Researcher: The target is a family 1 glycosyl transferase from Burkholderiales: MKISYINGICYRNDAISNSIRDEISWLSKDNDVRLYAYDCNFEDLPYTKVRAERDVIFDPHFQSSDLVVFHFGIFYPLFNLLPVAPRTTRRAAKR

The starting binder is: NPEEEAKKKTLKEIQEAIKEIKKEKEEIKAKGEKTREIIITMFFYDKNGELVKALLKIKEKIV

This is the structural model for those sequences.
């Protein structure tokens, strides 16, 4: 399946960035995973460098994703994509 | 170690979301419908990097 990760700055020695790197590494074995970020300094983590939300919205991978993942610690403008991601029904969380 | 605990929790939630998407795709395929459902997973962290909340699902049919 296709999975989109959206973050702003994805750097080594940041706890959230480390989780993103590890999750993508694990998921990419069986899934088509793309990270959208302003910048990323992990040598072993390919990413799609974007400058603004529009670069993500019009990308065919994002448009066809089955799962979109956000990790909220520090706000980045890319998180404005949350309202424009397709949604019609909020499903009850298991939590 | 909060970082390692957060990694375990988020991966588990993602794996569960993937299982659910696969189940729904099989149901759609069996019915012959052209629909898509999208799941949005949100993880919220405090200043110490500890995962304090997860919201798993927002679904939308795309025809």
């Amino acid at each position: 399946m296709k999975i989109s990760y959206i973050n702003g700055i994805c750097y080594r020695n940041d706890a959230i960035s480390n989780s993103i790197r590890d999750e993508i590494s694990w998921l990419s074995k069986d899934n088509d995973v793309r990270l959208y970020a302003y910048d990323c300094n992990f040598e072993d983590l390919p990413y799609t460098k974007v400058r603004a939300e529009r670069d993500v919205i019009f990308d065919p991978h994002f448009q066809s994703s089955d799962l979109v993942v956000f990790h909220f610690g520090i706000f980045y403008p890319l998180f404005n994509l949350l309202p424009v991601a397709p949604r019609t029904t909020r499903r009850a969380a298991k939590r | 170690n909060p970082e390692e605990e957060a990694k375990k929790k988020t991966l588990k939630e993602i794996q569960e979301a993937i299982k659910e998407i696969k189940k729904e795709k099989e149901e759609i395929k069996a019915k012959g419908e052209k629909t898509r459902e999208i799941i949005i997973t949100m993880f919220f962290y405090d200043k110490n990097g500890e995962l304090v909340k997860a919201l798993l699902k927002i679904k939308e049919k795309i025809v």

Modeller: All structures and binding effects here come from computation, not measurement.

Researcher: The first mutant changes binder Glu13 to Pro, Arg36 to Glu and Ile40 to Val. Glu13 has no steady contact, Arg36 salt-bridges target Asp66, and Ile40 meets target Phe70, Leu82 and Ala85. Is it worse at binding than the starting design?

Modeller: Yes, it is predicted to be worse, so the start remains the parent. The pose shifts, Val40 meets target Phe70 and Pro86, and Glu36 loses the bridge. Charge reversal and a proline within a helix could both hurt.

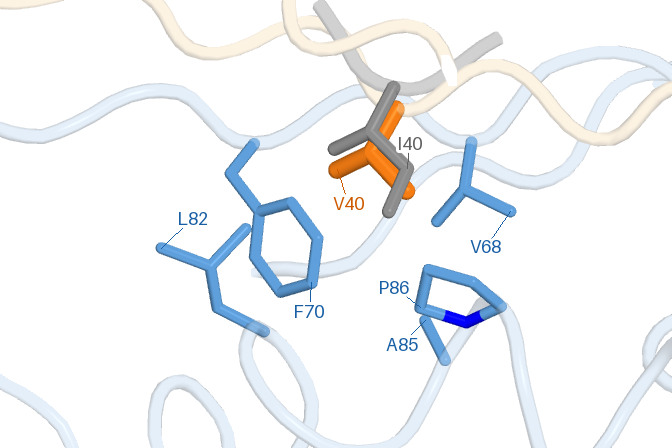
Binder Ile40 to Val near target Phe70, Leu82 and Pro86, with the old side chain gray, the new orange and target residues blue. The close-ups each come from a single predicted structure, whose polar contacts are dashed; only those that persist from model to model count as bonds in the text.

Researcher: Next come Lys7 to Arg, Thr41 to Leu and Lys47 to Glu. Lys7 salt-bridges target Asp22, Thr41 pairs backbones with target Val68 and Phe70, and Lys47 has no lasting contact. Do these sacrifice binding strength?

Modeller: No, predicted strength improves, and this becomes the parent. The bridge and pairing persist, while Leu41 reaches target Leu67. That hydrophobic contact may help, though no edit is isolated.

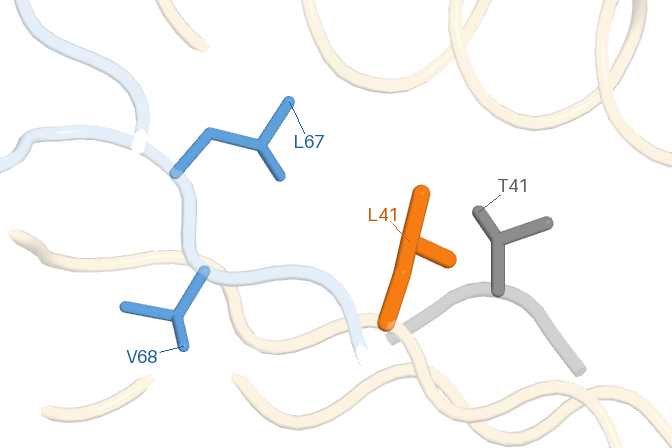
Binder Thr41 to Leu beside target Leu67 and Val68.

Researcher: Consider Ile21 to Ala, Phe43 to Lys and Lys57 to Leu. Ile21 touches target Met1, Asp66 and Leu67, Phe43 lies against target Val69 and His71, and Lys57 meets target Pro86. Are they worth keeping?

Modeller: No, predicted binding declines sharply, and no reliable pose emerges. Shrinking one hydrophobic side chain and replacing another with a charge plausibly undermines the interface.

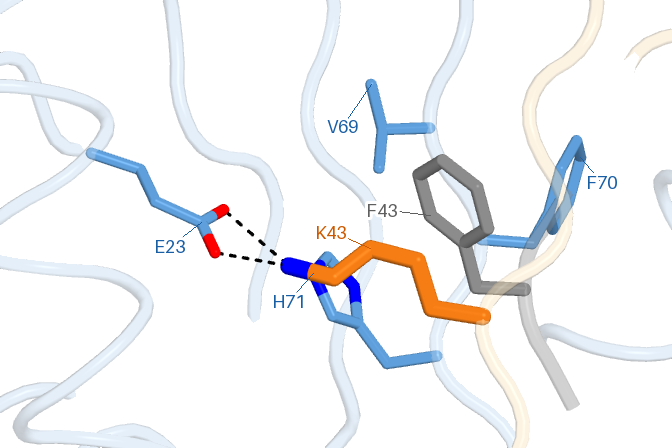
Binder Phe43 to Lys near target Glu23, Val69 and His71.

Researcher: Binder Lys25 salt-bridges target Asp66, while Leu55 has no steady partner. Do Lys25 to Ala and Leu55 to Phe reduce binding?

Modeller: Yes, they are expected to reduce it. Neither new residue holds a target contact, so the lost bridge is the likelier cause.

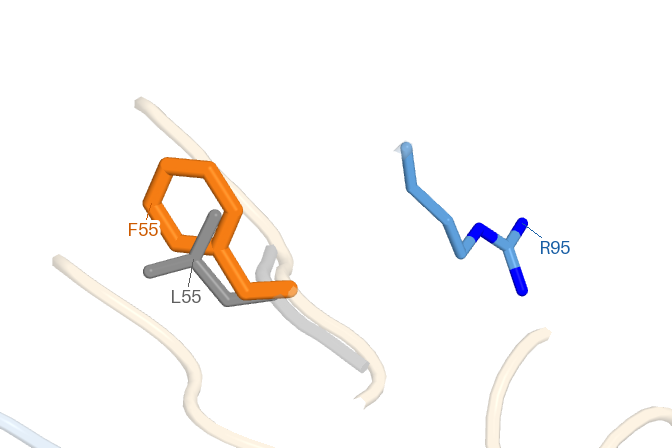
Binder Leu55 to Phe near target Arg95, with the old binder overlaid on the new pose.

Researcher: Binder Leu11 touches target Glu23, and Ala17 grazes target Leu67. Is the mutant with Leu11 to Met and Ala17 to Leu worse than the parent?

Modeller: No, it is predicted to bind better and becomes the parent. Met11 spans target Asp22, Glu23 and Trp26, Leu17 rests against target Leu67, and binder Phe44 gains target Phe75. The longer side chains probably fill space between the binder's helix and the target.

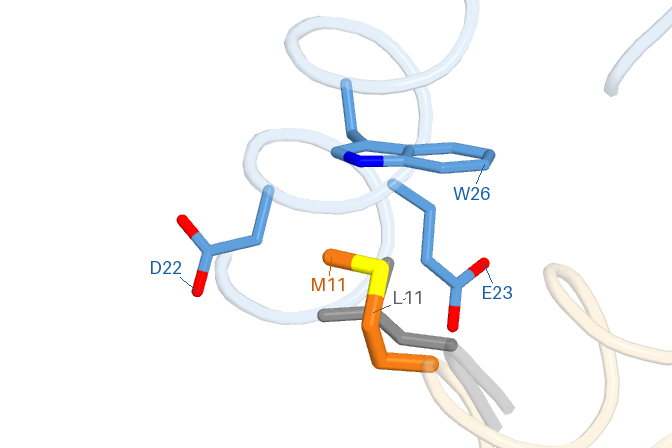
Binder Leu11 to Met beside target Asp22, Glu23 and Trp26.

Researcher: Now Glu3 to Ser, Met42 to Ser and Phe44 to Leu. Glu3 touches target Ala15, Met42 meets target Phe70 and Phe72, and Phe44 meets target Phe72, Phe75 and Phe79. Is strength sacrificed?

Modeller: No, computed strength is about preserved, and the parent stays. In a shifted pose, Ser3 loses contact, Ser42 keeps target Phe72, and Leu44 keeps target Phe72 and Phe79. The lost contacts may be dispensable.

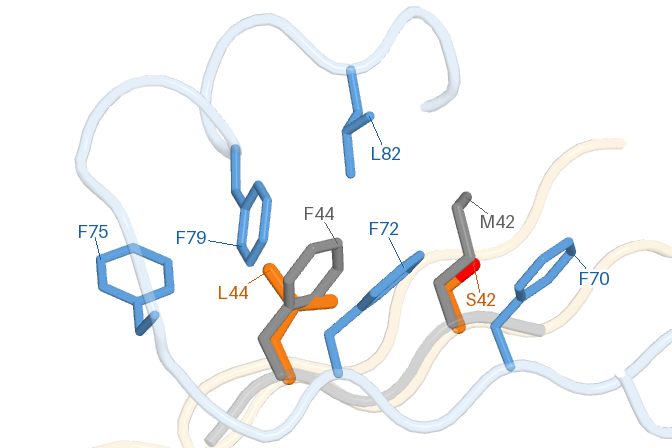
Binder Phe44 to Leu and Met42 to Ser near target Phe70, Phe72 and Phe79.

Researcher: Binder Met11 spans target Asp22, Glu23 and Trp26, and Gln15 also touches that tryptophan. Would Met11 to Val and Gln15 to Phe be worth adopting?

Modeller: No, modelled binding falls steeply. The pose moves, and both new residues reach only target Trp26. Valine's short reach and poor fit in helices may matter, though Phe15 could contribute.

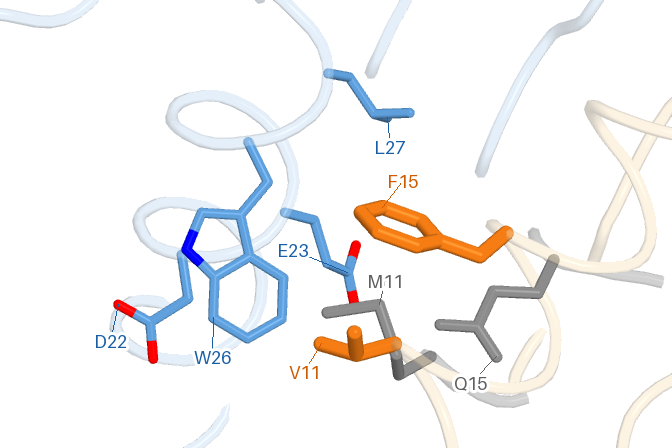
Binder Met11 to Val and Gln15 to Phe around target Glu23 and Trp26.

Researcher: Binder Ile21 contacts target Met1 and Leu67, while Leu41 pairs with the target strand. Do Ile21 to Val and Leu41 to His reduce binding?

Modeller: Yes, greatly in the prediction, leaving no trustworthy pose. Polar histidine may suit that hydrophobic stretch poorly, and valine offers less bulk.

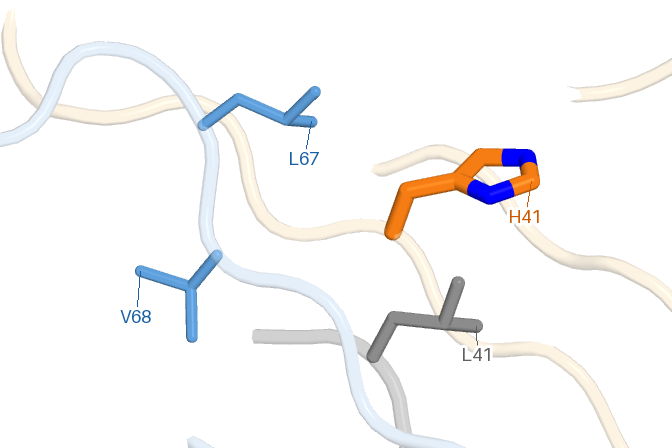
Binder Leu41 to His beside target Leu67 and Val68.

Researcher: Take Arg7 to Lys and Glu13 to Met. Arg7 touches target Ser19 and bridges to target Asp22, while Glu13 has no steady contact. Is this mutant worse?

Modeller: No, it is predicted to be roughly equivalent, so the parent stays. Lys7 keeps both contacts and Met13 gains none. Either positive side chain appears to serve.

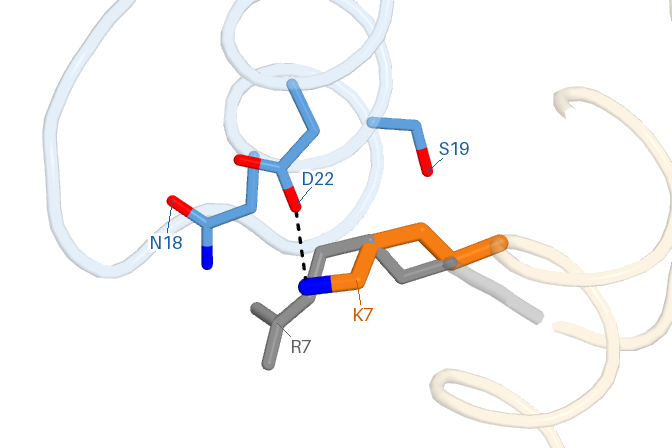
Binder Arg7 to Lys near target Asn18, Ser19 and Asp22.

Researcher: Binder Phe43 lies against target Val69 and His71, and Ala54 brushes target Ala92. Do Phe43 to Asp and Ala54 to Val sacrifice strength?

Modeller: Yes, much of the predicted strength goes, with no dependable pose. As with lysine, a charge replacing this ring is the likely problem, although neither edit comes alone.

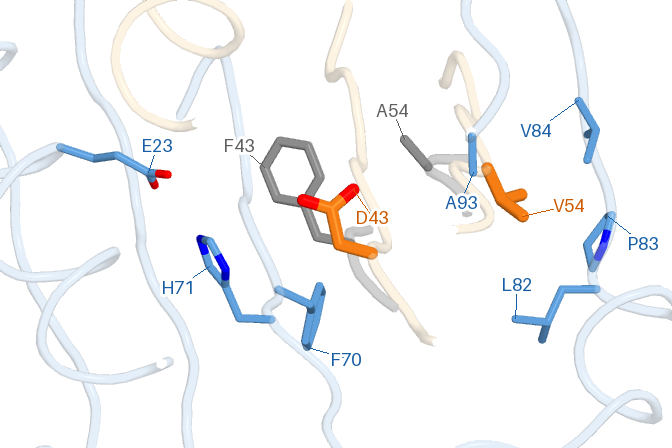
Binder Phe43 to Asp and Ala54 to Val, overlaid on the parent's pose, near target Glu23, His71 and Val84.

Researcher: Next are Thr10 to Ile, Glu13 to Leu and Ile18 to Thr. Thr10 hydrogen-bonds to target Glu23 and touches target His71, Glu13 lacks a partner, and Ile18 meets target Met1 and Leu27. Are these worth keeping?

Modeller: No, computed binding declines. The pose shifts, Ile10 loses the hydrogen bond, Thr18 loses target Leu27, and Leu13 gains nothing. Position 10 seems to suit a hydroxyl, and 18 a hydrophobic group.

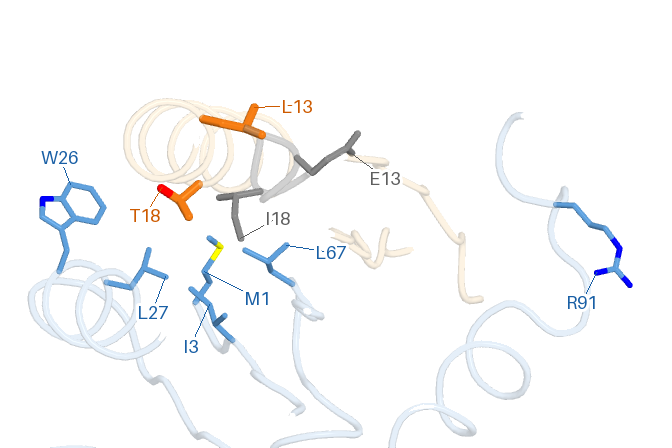
Binder Ile18 to Thr and Glu13 to Leu with target Met1, Leu27 and Arg91.

Researcher: What about Glu20 to Lys, Arg36 to Met and Leu56 to Phe? Glu20 grazes target Arg91, Arg36 hydrogen-bonds to the backbone of target Ser65, and Leu56 skims target Val84 and Ala85. Do they reduce binding?

Modeller: Yes, predicted binding drops. None of the replacements holds a contact, and losing arginine's hydrogen bond is a plausible cause.

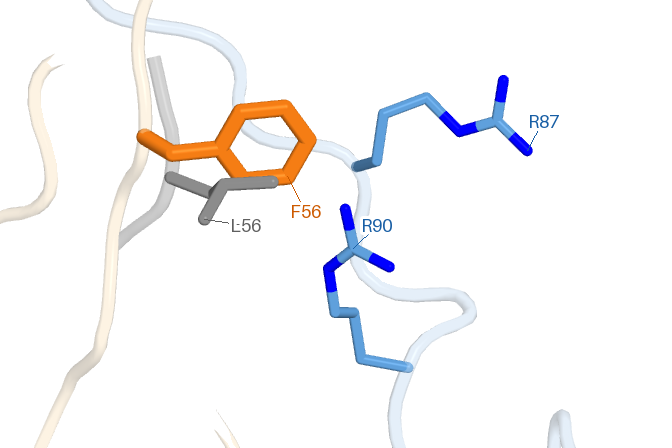
Binder Leu56 to Phe near target Arg87 and Arg90.

Researcher: Now Lys25 to Glu, Leu41 to Phe and Phe43 to Ile. Lys25 bridges to target Asp66, the others pair with the target strand, and Phe43 also contacts target Val69 and His71. Is this mutant worse?

Modeller: Yes, it is predicted to be far worse. Pairing survives in a shifted pose, but Glu25 sits near target Asp66, Ile43 loses target Val69, and binder Thr10 loses its hydrogen bond. Charge repulsion and altered packing probably combine.

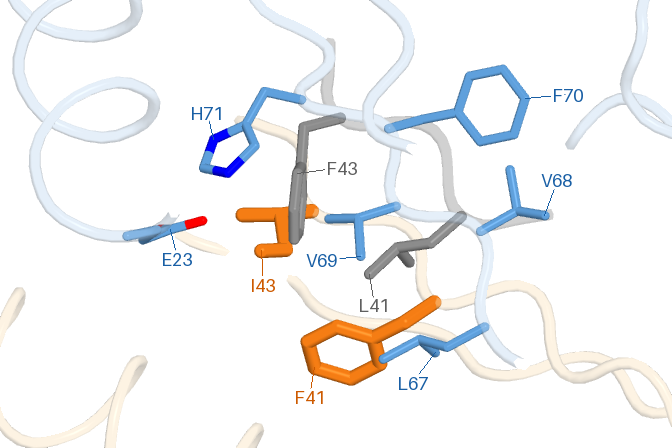
Binder Phe43 to Ile and Leu41 to Phe along target Leu67, Val69 and His71.

Researcher: Binder Arg7 bridges to target Asp22, Leu17 rests on target Leu67, and Leu41 pairs with target Val68 and Phe70. Do Arg7 to Lys, Leu17 to Ala and Leu41 to Thr sacrifice strength?

Modeller: Yes, the modelled loss is large. Bridge and pairing remain, but the pose moves and Ala17 only grazes target Leu67. Since lysine seems tolerated at 7, losing one or both leucines is the likelier cause.

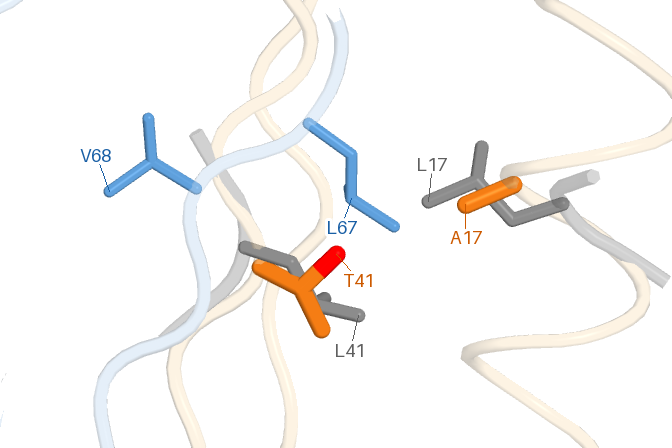
Binder Leu41 to Thr and Leu17 to Ala near target Leu67 and Val68, with the old binder overlaid on the new pose.

Researcher: Consider Ile14 to His, Tyr45 to Trp and Ala54 to Tyr. Ile14 touches target Glu23 and Leu27, Tyr45 meets target Ile16 and hydrogen-bonds to target His71, and Ala54 brushes target Ala92. Are they worth adopting?

Modeller: No, expected binding declines severely, and the binder cannot be placed reliably. Polarity at 14 or extra bulk at 45 might disrupt a close fit.

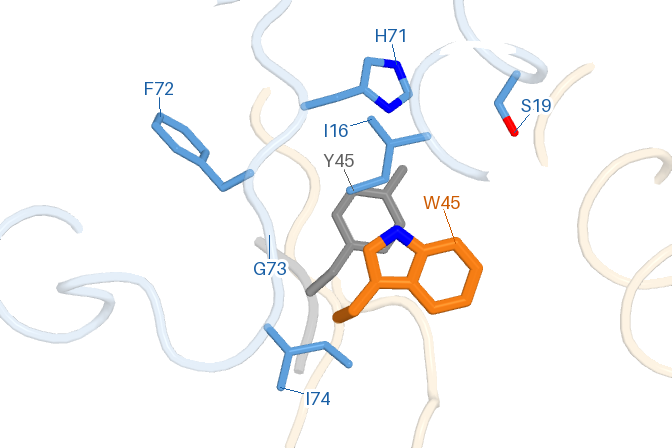
Binder Tyr45 to Trp near target Ile16, His71 and Gly73.

Researcher: Binder Glu13 and Val52 lack steady contacts, while Lys53 hydrogen-bonds to target Asn80. Do Glu13 to Phe, Val52 to Tyr and Lys53 to Val reduce binding?

Modeller: No, they increase predicted binding, making this the parent. Val53's backbone hydrogen-bonds to target Arg95, and binder Leu41 gains target Val69. Neither new ring holds a target contact, so the contacts explain the gain only partly.

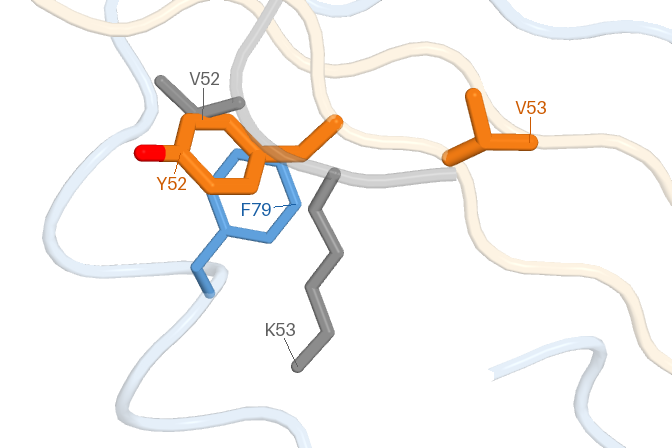
Binder Lys53 to Val and Val52 to Tyr near target Phe79, with the old binder overlaid on the new pose.

Researcher: Take Met42 to Gly, Phe44 to Tyr and Leu56 to Ile. Met42 touches target Phe70 and Phe72, Phe44 shares the latter, and Leu56 skims target Thr89. Is this mutant worse?

Modeller: Yes, it is computed to be worse. The pose shifts, Gly42 scarcely reaches either ring, Tyr44 keeps its partner, and Ile56 meets target Ala92. Serine at 42 appears tolerated, so glycine's flexibility may matter more than lost bulk.

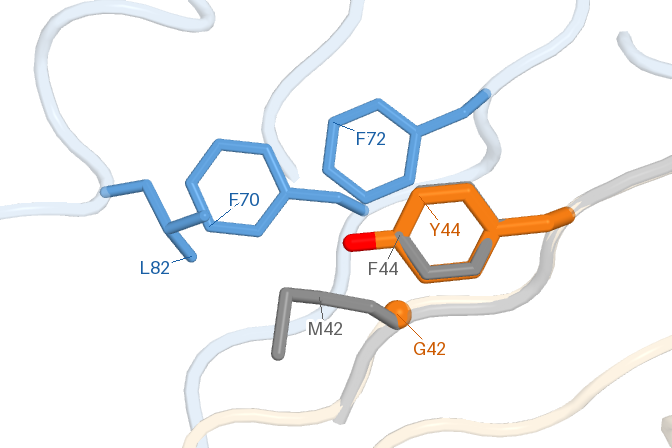
Binder Phe44 to Tyr and Met42 to Gly near target Phe70 and Phe72, with the old binder overlaid on the new pose.

Researcher: Binder Phe13, Asp46 and Tyr52 have no lasting target contacts. Do Phe13 to Thr, Asp46 to Asn and Tyr52 to Ala sacrifice strength?

Modeller: Yes, predicted strength falls. The replacements also lack contacts, and binder Leu41 loses target Val69. The effect may be indirect, perhaps through the binder's own fold.

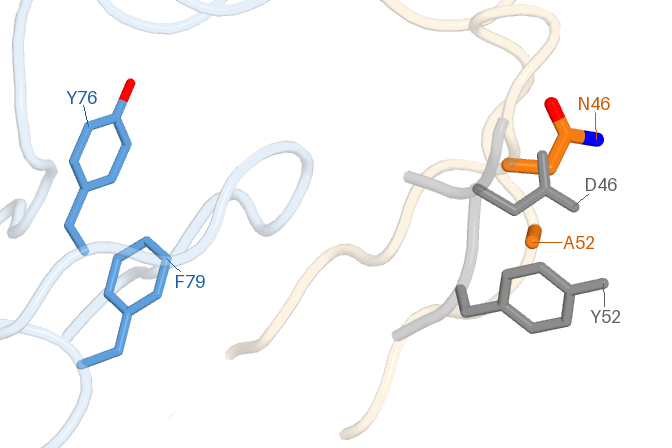
Binder Tyr52 to Ala and Asp46 to Asn near target Tyr76 and Phe79.

Researcher: Which design is best overall?

Modeller: The current parent, predicted to bind far better than the start. It carries Arg7, Met11, Phe13, Leu17, Leu41, Glu47, Tyr52 and Val53: NPEEEARKKTMKFIQELIKEIKKEKEEIKAKGEKTREIIILMFFYDENGELYVALLKIKEKIV

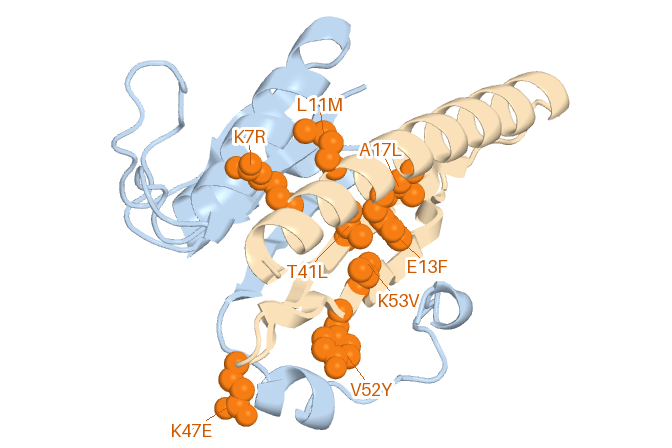
The final complex, with the target pale blue, the binder pale orange and side chains that differ from the start as orange spheres.

Researcher: What does this target want from a binder?

Modeller: The predictions favor a binder strand, residues 39 to 45, paired with the target backbone from Asp66 to Phe72. It presents hydrophobic Leu41 and Phe43 to target Val69, and Tyr45 to target His71. Alongside, the binder's helix does best with substantial hydrophobic side chains at 11, 14, 17, 18 and 21, toward target Trp26, Leu27, Met1 and Leu67.

They also favor positive charges at binder 7 and 25 for target Asp22 and Asp66, and hydrogen bonds from binder Thr10 and Arg36. Phe13, Tyr52 and Val53 help as a set, while 3, 42 and 44 allow some variation.

Because the edits come in groups, individual preferences remain inferences. The predictions argue against charge at binder 43, polar residues at 14, 18 or 41, acids facing target Asp66, shortened hydrophobic side chains on the helix, and proline in that helix or glycine in the pairing strand.